# Mutating a nanobody against a leucine-rich repeat protein

The target is a leucine-rich repeat domain-containing protein from a Gemmatimonadota bacterium.

Target sequence: MLEVFYGATDGEKWNDNTNWLTDEPLGDWYGVSTDAQGNVLALDLGDNALTGSIPAELGNLESLSSLLLHGNSGLTGPLPNDLTGTPLHTFHWYDTGLCAPTDAAFQAWLDSIRDEQGAGDCS

Starting nanobody, numbered sequentially like the target: DVQLVESGGGLVQAGGSLRVSCAASGRIFDRWAMGWFRQAPGKEREFVAAIRGYDGKTYYADSVKGRFTISRDSAKNTVYLQMNSLKPEDTAVYYCAAGELVLDDVDEFEEYVYYWGQGTQVTVSS

Computed backbone of the complex, before any changes:
């Protein structure tokens, strides 16, 4: 799953992609936090030269509690509705070209996030 | 994989001092907090103190302010709780915790703890 995210955001060109796509434990990949069982808890990838779009597969990270994408001005397009399946309590995506879908379900999910800081709604 | 191991608990007379330590094996992210909770027999576990990773900001329960000091040695991935002016009501099992301190809200910190230690007993005799 993280491999799809890496490809969709041009991971080869990130400022720091240490250990991504290697045999190292996921918790040792740059910006990745896991629980003791290896479930992904956090992706801390702010200011890291990510470009492209956020793939729907990111919504499959059922334990994802924190997602920091801020400062990646090359990220564009709408956030995938599949993110509503994640239990985020922290979501920073300001200073990006991303936008939030305006449907009621997505907006309710976004409003439920305790620490949310974003770029704005899709028009 | 992260493990938290407490040490330094024991028996001390009221008015005395004790220092407990918590060593983390594995990676603790600098935006996370490490801290301490305690549980006395028959009582709910309660927050004691925390230190935020990226700037070292400290937080204390009202019942321990001025008596307890939390500190961190980031080179050793270890957090310390210096407990001074101990009272019998400080008697509890002290648990090390690591997790997210969302919006600096210590009242909700327990809900965002990802790793717990096994606990160390502190007993304060009168």
């Amino acid at each position: 799953m993280l491999e799809v995210f890496y490809g969709a955001t041009d991971g080869e060109k990130w400022n720091d992609n240490t250990n991504w796509l290697t045999d190292e434990p996921l918790g040792d990949w740059y910006g990745v936090s896991t629980d003791a069982q290896g479930n992904v808890l956090a992706l801390d990838l702010g200011d890291n030269a990510l470009t492209g779009s956020i793939p729907a597969e990111l919504g499959n990270l059922e334990s994802l509690s924190s997602l920091l994408l801020h400062g990646n001005s090359g990220l564009t397009g709408p956030l995938p509705n599949d993110l509503t399946g994640t239990p985020l309590h922290t979501f920073h995506w300001y200073d990006t070209g991303l936008c939030a879908p305006t449907d009621a379900a997505f907006q309710a999910w976004l409003d439920s996030i305790r620490d949310e800081q974003g770029a704005g709604d899709c028009s | 994989d992260v493990q938290l191991v407490e040490s330094g608990g024991g028996l001390v007379q009221a008015g005395g001092s004790l220092r407990v330590s918590c060593a983390a094996s594995g990676r603790i992210f600098d935006r996370w907090a490490m801290g301490w909770f305690r549980q006395a027999p028959g009582k709910e576990r309660e927050f004691v103190a925390a230190i935020r990773g990226y700037d070292g900001k400290t937080y204390y329960a009202d019942s321990v302010k001025g008596r307890f000091t939390i500190s961190r040695d980031s080179a050793k991935n270890t957090v310390y709780l210096q407990m001074n002016s101990l009272k019998p009501e400080d008697t509890a099992v002290y648990y090390c915790a690591a997790g997210e301190l969302v919006l600096d809200d210590v009242d909700e910190f327990e809900e965002y703890v990802y790793y717990w230690g096994q606990g160390t007993q502190v007993t304060v005799s009168s």

All structures and binding outcomes here are computational estimates, and none has been measured.

## 1. V102G+Y114D

This mutant is a much poorer predicted binder than the starting design, which remains the reference. In the nanobody's CDR3, Val102 packs against target His89 and Arg114, while Tyr114 rests on target Leu41 and hydrogen-bonds to Ser65 and His89. The mutant has no reliable pose, plausibly because glycine and aspartate remove so much packing surface.

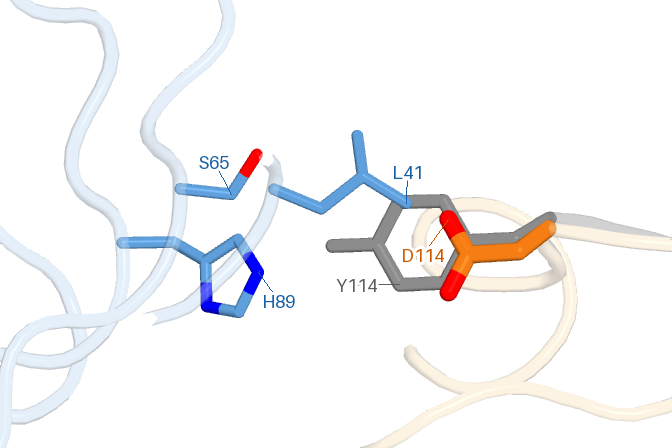
Y114D overlaid on the reference pose near target Leu41, Ser65 and His89, with the old side chain gray, the new one orange and target residues blue. Here and below, any dashes link polar atoms that lie close in one sampled model; the text counts only contacts that most of the models share.

## 2. R31M+L103G

Predicted affinity decreases sharply, and the model cannot place the nanobody with confidence. Arg31 in CDR1 normally forms a salt bridge with target Asp44 and a hydrogen bond to Ser66, which methionine cannot replace. Glycine also removes Leu103's packing against target Arg114 and Asp115. Either loss could be responsible.

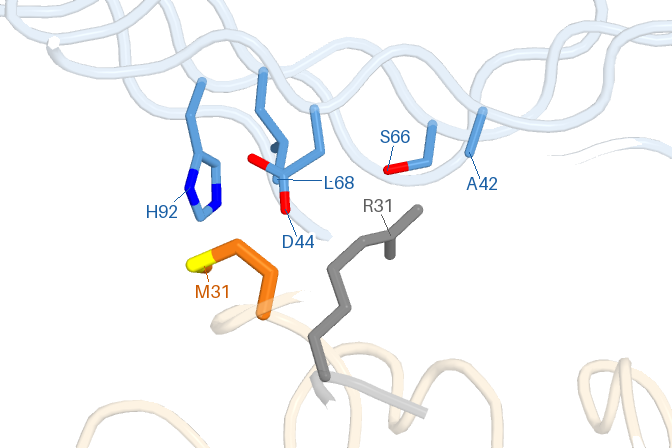
R31M near target Asp44, Ser66 and Leu68.

## 3. L103K+Y115W

This pair is predicted to be advantageous and becomes the reference. Lys103 keeps leucine's packing on target Arg114 and Asp115, although it brings positive charge near that arginine. Trp115 in CDR3 trades tyrosine's contacts with target Thr34 and Asp35 for packing on Leu41.

Elsewhere, binder Trp32 gains contact with target Ala42, and binder Glu100 hydrogen-bonds to target Thr90. The added hydrophobic contact may outweigh the charge repulsion, but neither mutation is tested alone.

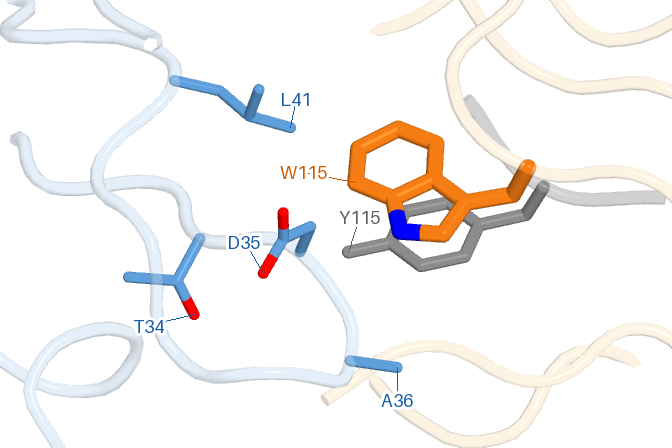
Y115W near target Thr34, Asp35 and Leu41.

## 4. K103R+Y112T+Y114R

By the model, this mutant is far less likely to bind, and its placement is uncertain. It removes the CDR3 rings of Tyr112, which lies against target His89, and Tyr114, which covers target Leu41 and Ser65. It also keeps a positive charge at 103, beside target Arg114. Since the reference already has that charge, the lost rings are the likelier cause.

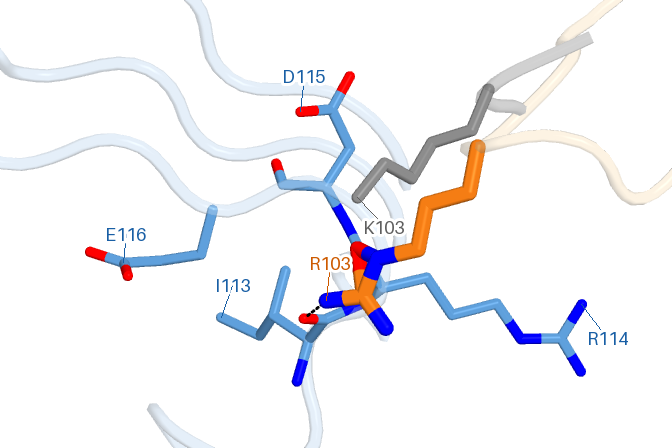
K103R near target Arg114 and Asp115.

## 5. V102L+Y114T+W115N

The combination is predicted to be severely damaging, with no dependable pose. Binder Tyr114 and Trp115 both touch target Leu41, and small polar replacements would probably leave it poorly covered. Leucine also adds bulk where Val102 meets target His89 and Arg114.

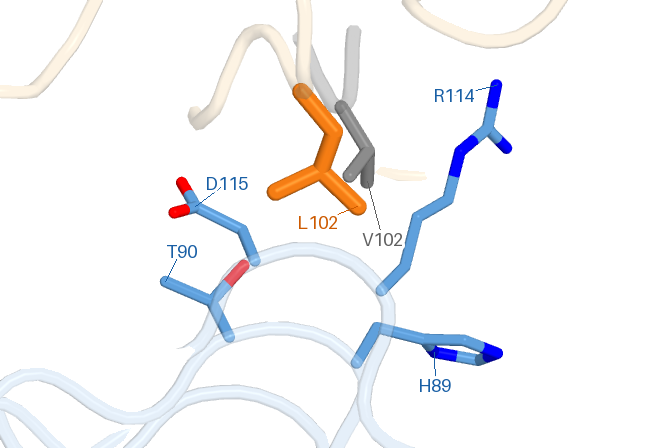
V102L near target His89 and Arg114.

## 6. E100Y+Y112T

Predicted affinity falls steeply, and no convincing complex emerges. Glu100 in CDR3 accepts a hydrogen bond from target Thr90, a role that a bulky, neutral tyrosine may fill badly. Threonine at 112 again takes away the ring against target His89.

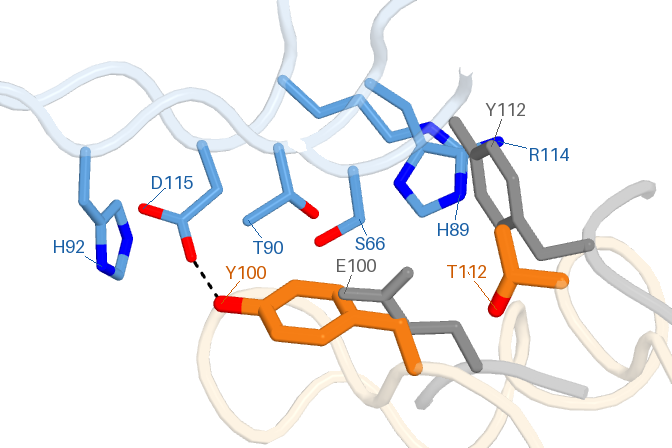
E100Y and Y112T near target Ser66, His89 and Thr90.

## 7. W32Q+E100Y+Y112N

This mutant is much less likely to bind, by the model, which finds no trustworthy arrangement. It repeats the loss of Glu100's carboxylate and Tyr112's ring, and swaps CDR1's Trp32, packed on target Ser33 and Ala42, for a polar glutamine. Similar changes at 100 and 112 fare badly with Trp32 intact, so this says little about position 32.

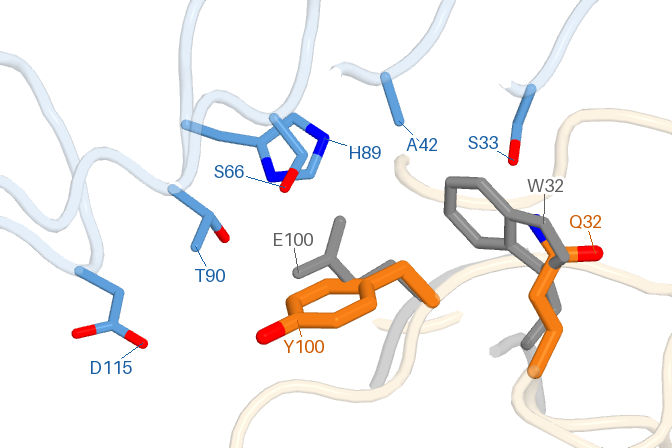
E100Y and W32Q overlaid on the reference pose near target Ser33, Ala42 and Thr90.

## 8. V102T+Y114W

The result is a poorer predicted binder, though it keeps a defined pose. Thr102 still touches target His89 but shifts from Arg114 to Asp115. Binder Trp114 retains the packing on target Leu41 and Ser65 without tyrosine's hydrogen bond to His89, and binder Lys103's charge moves away from target Arg114. The polar threonine or the larger ring may fit less well, but the contacts do not settle which.

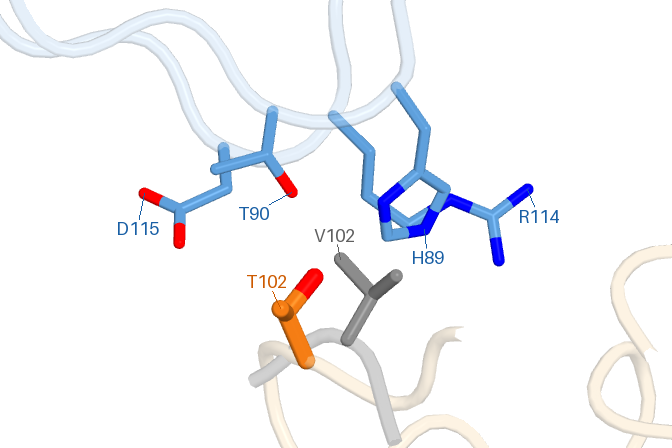
V102T near target His89, Arg114 and Asp115.

## 9. K103L+Y114F

Predicted affinity increases, making this mutant the reference, with Trp115 carried along. Restoring Leu103 preserves the packing on target Arg114 and Asp115 and removes the repulsive charge. Binder Phe114 still covers target Leu41 and Ser65 but cannot hydrogen-bond to His89. That bond appears dispensable, which suggests its loss alone does not explain the previous mutant. Either mutation, or both, could supply the gain.

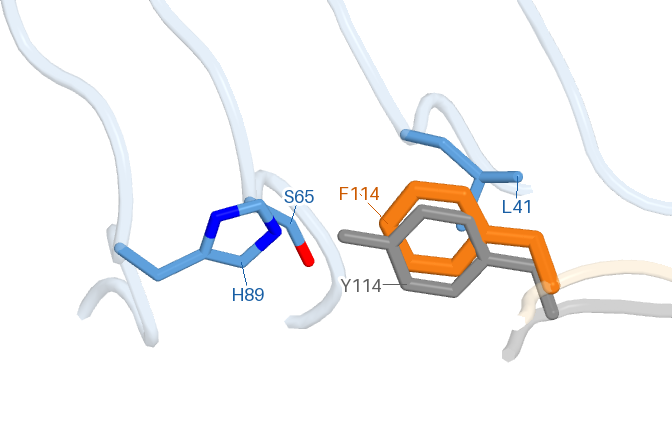
Y114F near target Leu41, Ser65 and His89.

## 10. W32I+V102Y+W115N

These mutations are predicted to be highly damaging, leaving the binding mode unresolved. They remove Trp32's ring from target Ser33 and Ala42, and Trp115's from target Leu41. Tyrosine may also be too large for Val102's place against target His89 and Arg114.

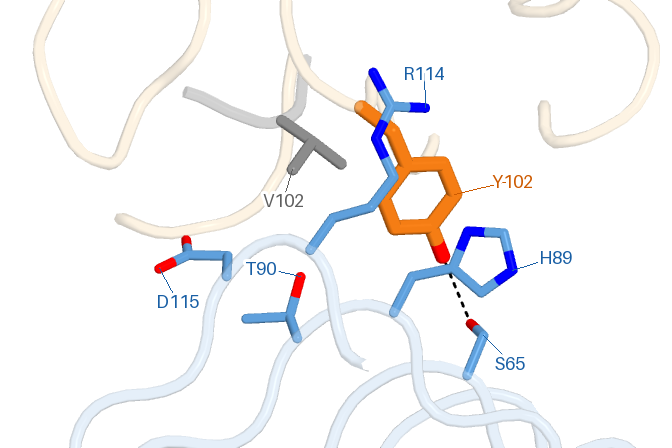
V102Y near target His89 and Arg114.

## 11. F29P+Y112F+W115Y

This mutant is a better predicted binder and takes over as the reference, retaining Phe114. In CDR1, Phe29 has no consistent target contact by this stage, and Pro29 only grazes target Ser33 and Asp44. Phe112 maintains the packing on target His89 without a hydroxyl. Restored Tyr115 gives up target Leu41 and regains its hydrogen bond to the Thr34 backbone.

Binder Arg27 now hydrogen-bonds to the target's Val32 backbone, Arg31 packs on target Leu68, and Glu100 hydrogen-bonds to target Ser66. Binder Trp32 and Val102 lose target Ala42 and His89, respectively. Proline may help by shaping CDR1, though its contribution is not isolated.

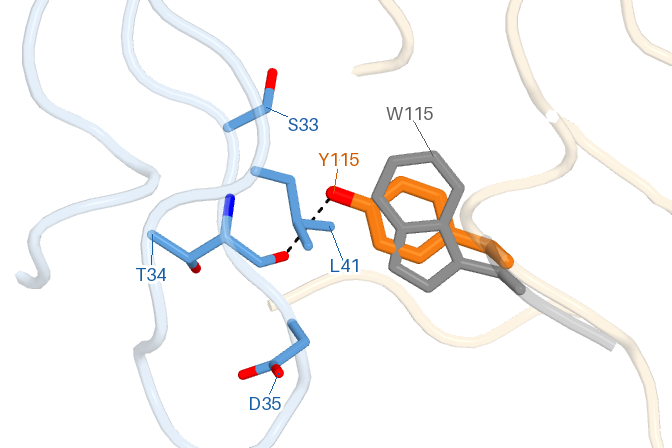
W115Y near target Thr34, Asp35 and Leu41.

## 12. E108D+F112R

Predicted affinity drops greatly, although both new side chains keep their partners. Asp108 in CDR3 still forms a salt bridge with target Arg114, and Arg112 packs on target His89. However, binder Glu100 loses its packing on His89, Val102 and Leu103 lose theirs on target Arg114, and Val102 moves onto target Asp115. A shorter acid or a new positive charge may displace the surrounding loop.

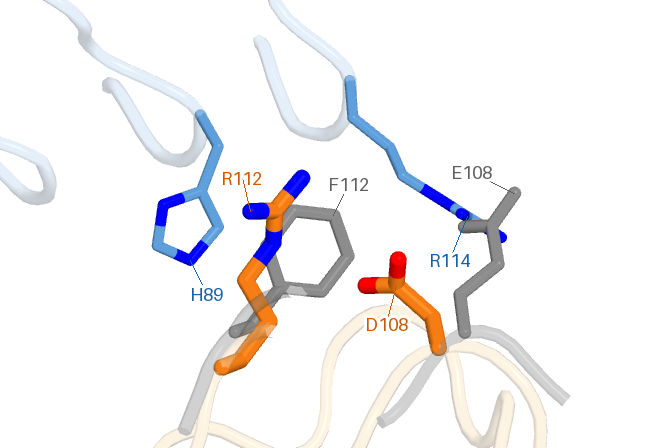
E108D and F112R near target His89 and Arg114.

## 13. V102I+D105S+F112I

The model rates this mutant far less likely to bind and gives it no secure pose. Serine cannot replace the salt bridge from CDR3's Asp105 to target Arg114, and isoleucine lacks Phe112's flat face for target His89. These losses could mask any effect of slightly enlarging Val102, which also touches target Arg114.

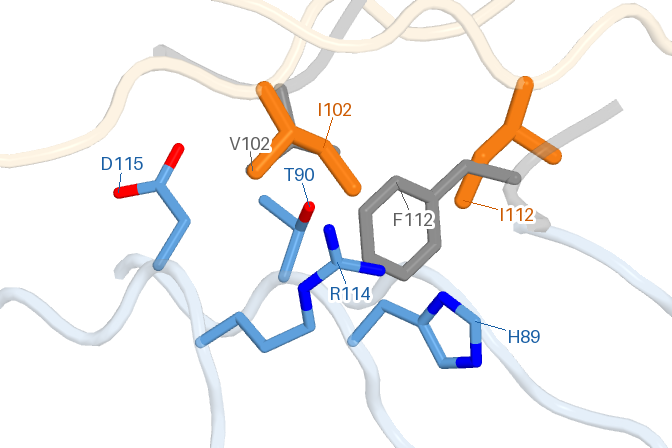
V102I and F112I near target His89 and Arg114.

## 14. P29V+D105W+Y115D

This is a far poorer predicted binder, with no well-defined complex. Tryptophan removes Asp105's charge pairing with target Arg114. Aspartate at binder position 115 is probably too short to reach the target's Thr34 backbone, and may repel nearby Asp35. Valine replaces Pro29, which has little direct contact to lose.

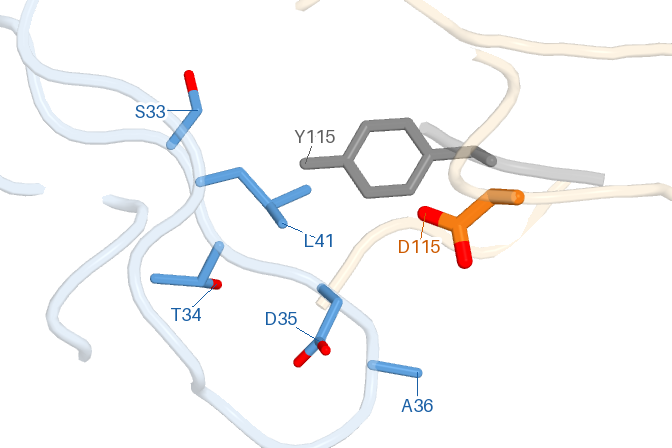
Y115D near target Thr34 and Asp35.

## 15. P29S+E108W

The pair is predicted to be strongly damaging, so the reference stands. Trp108 packs on target Arg114 but forfeits the salt bridge, and Ser29 makes no lasting contact. Binder Trp32 regains target Ala42, while Phe114 loses target Ser65. The missing charge pair is a plausible cause, as is a looser CDR1.

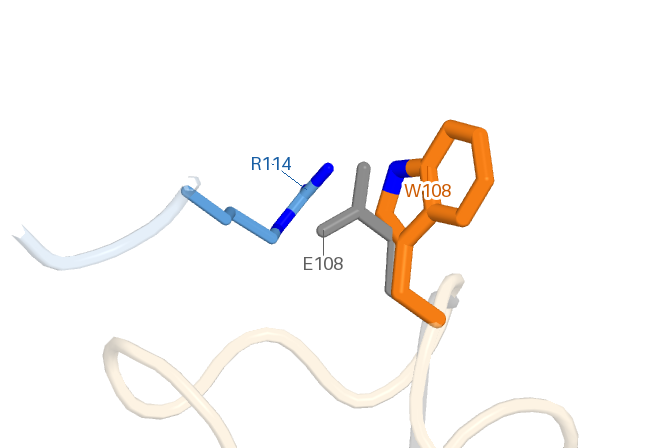
E108W beside target Arg114.

## The final design

Mutant 11 is the best overall, with a confidently modelled interface and much higher predicted affinity than the start. Its net mutations are F29P+Y112F+Y114F, since positions 103 and 115 have reverted.

Final sequence: DVQLVESGGGLVQAGGSLRVSCAASGRIPDRWAMGWFRQAPGKEREFVAAIRGYDGKTYYADSVKGRFTISRDSAKNTVYLQMNSLKPEDTAVYYCAAGELVLDDVDEFEEFVFYWGQGTQVTVSS

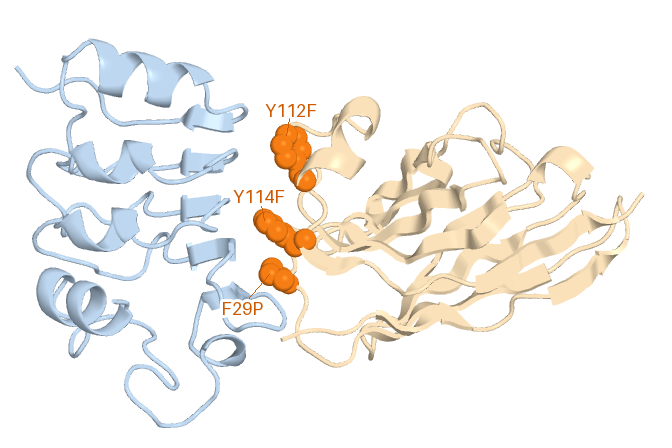
The final complex, with the target pale blue, the nanobody pale orange and side chains that differ from the start as orange spheres.

## What this target wants

The predictions favor aromatic residues in CDR3: phenylalanine or tyrosine at 112 against target His89 and at 114 against target Leu41 and Ser65, with phenylalanine at both in the best design. Binder position 115 accepts tyrosine, for the target's Thr34 backbone, or tryptophan, for Leu41.

Around target Arg114, they favor acidic Asp105 and Glu108 alongside nonpolar Val102 and Leu103, although lysine at 103 can be accommodated. Binder Glu100 supplies hydrogen bonds to target Ser66, His89 and Thr90. In CDR1, the favored design keeps Arg31 paired with target Asp44 and Trp32 on target Ser33, with proline at 29.

The predictions disfavor nonaromatic residues at binder positions 112, 114 and 115, loss of the charges at 31, 100, 105 or 108, and replacement of Val102. Every mutant combines several mutations, so these preferences are inferred from patterns across them.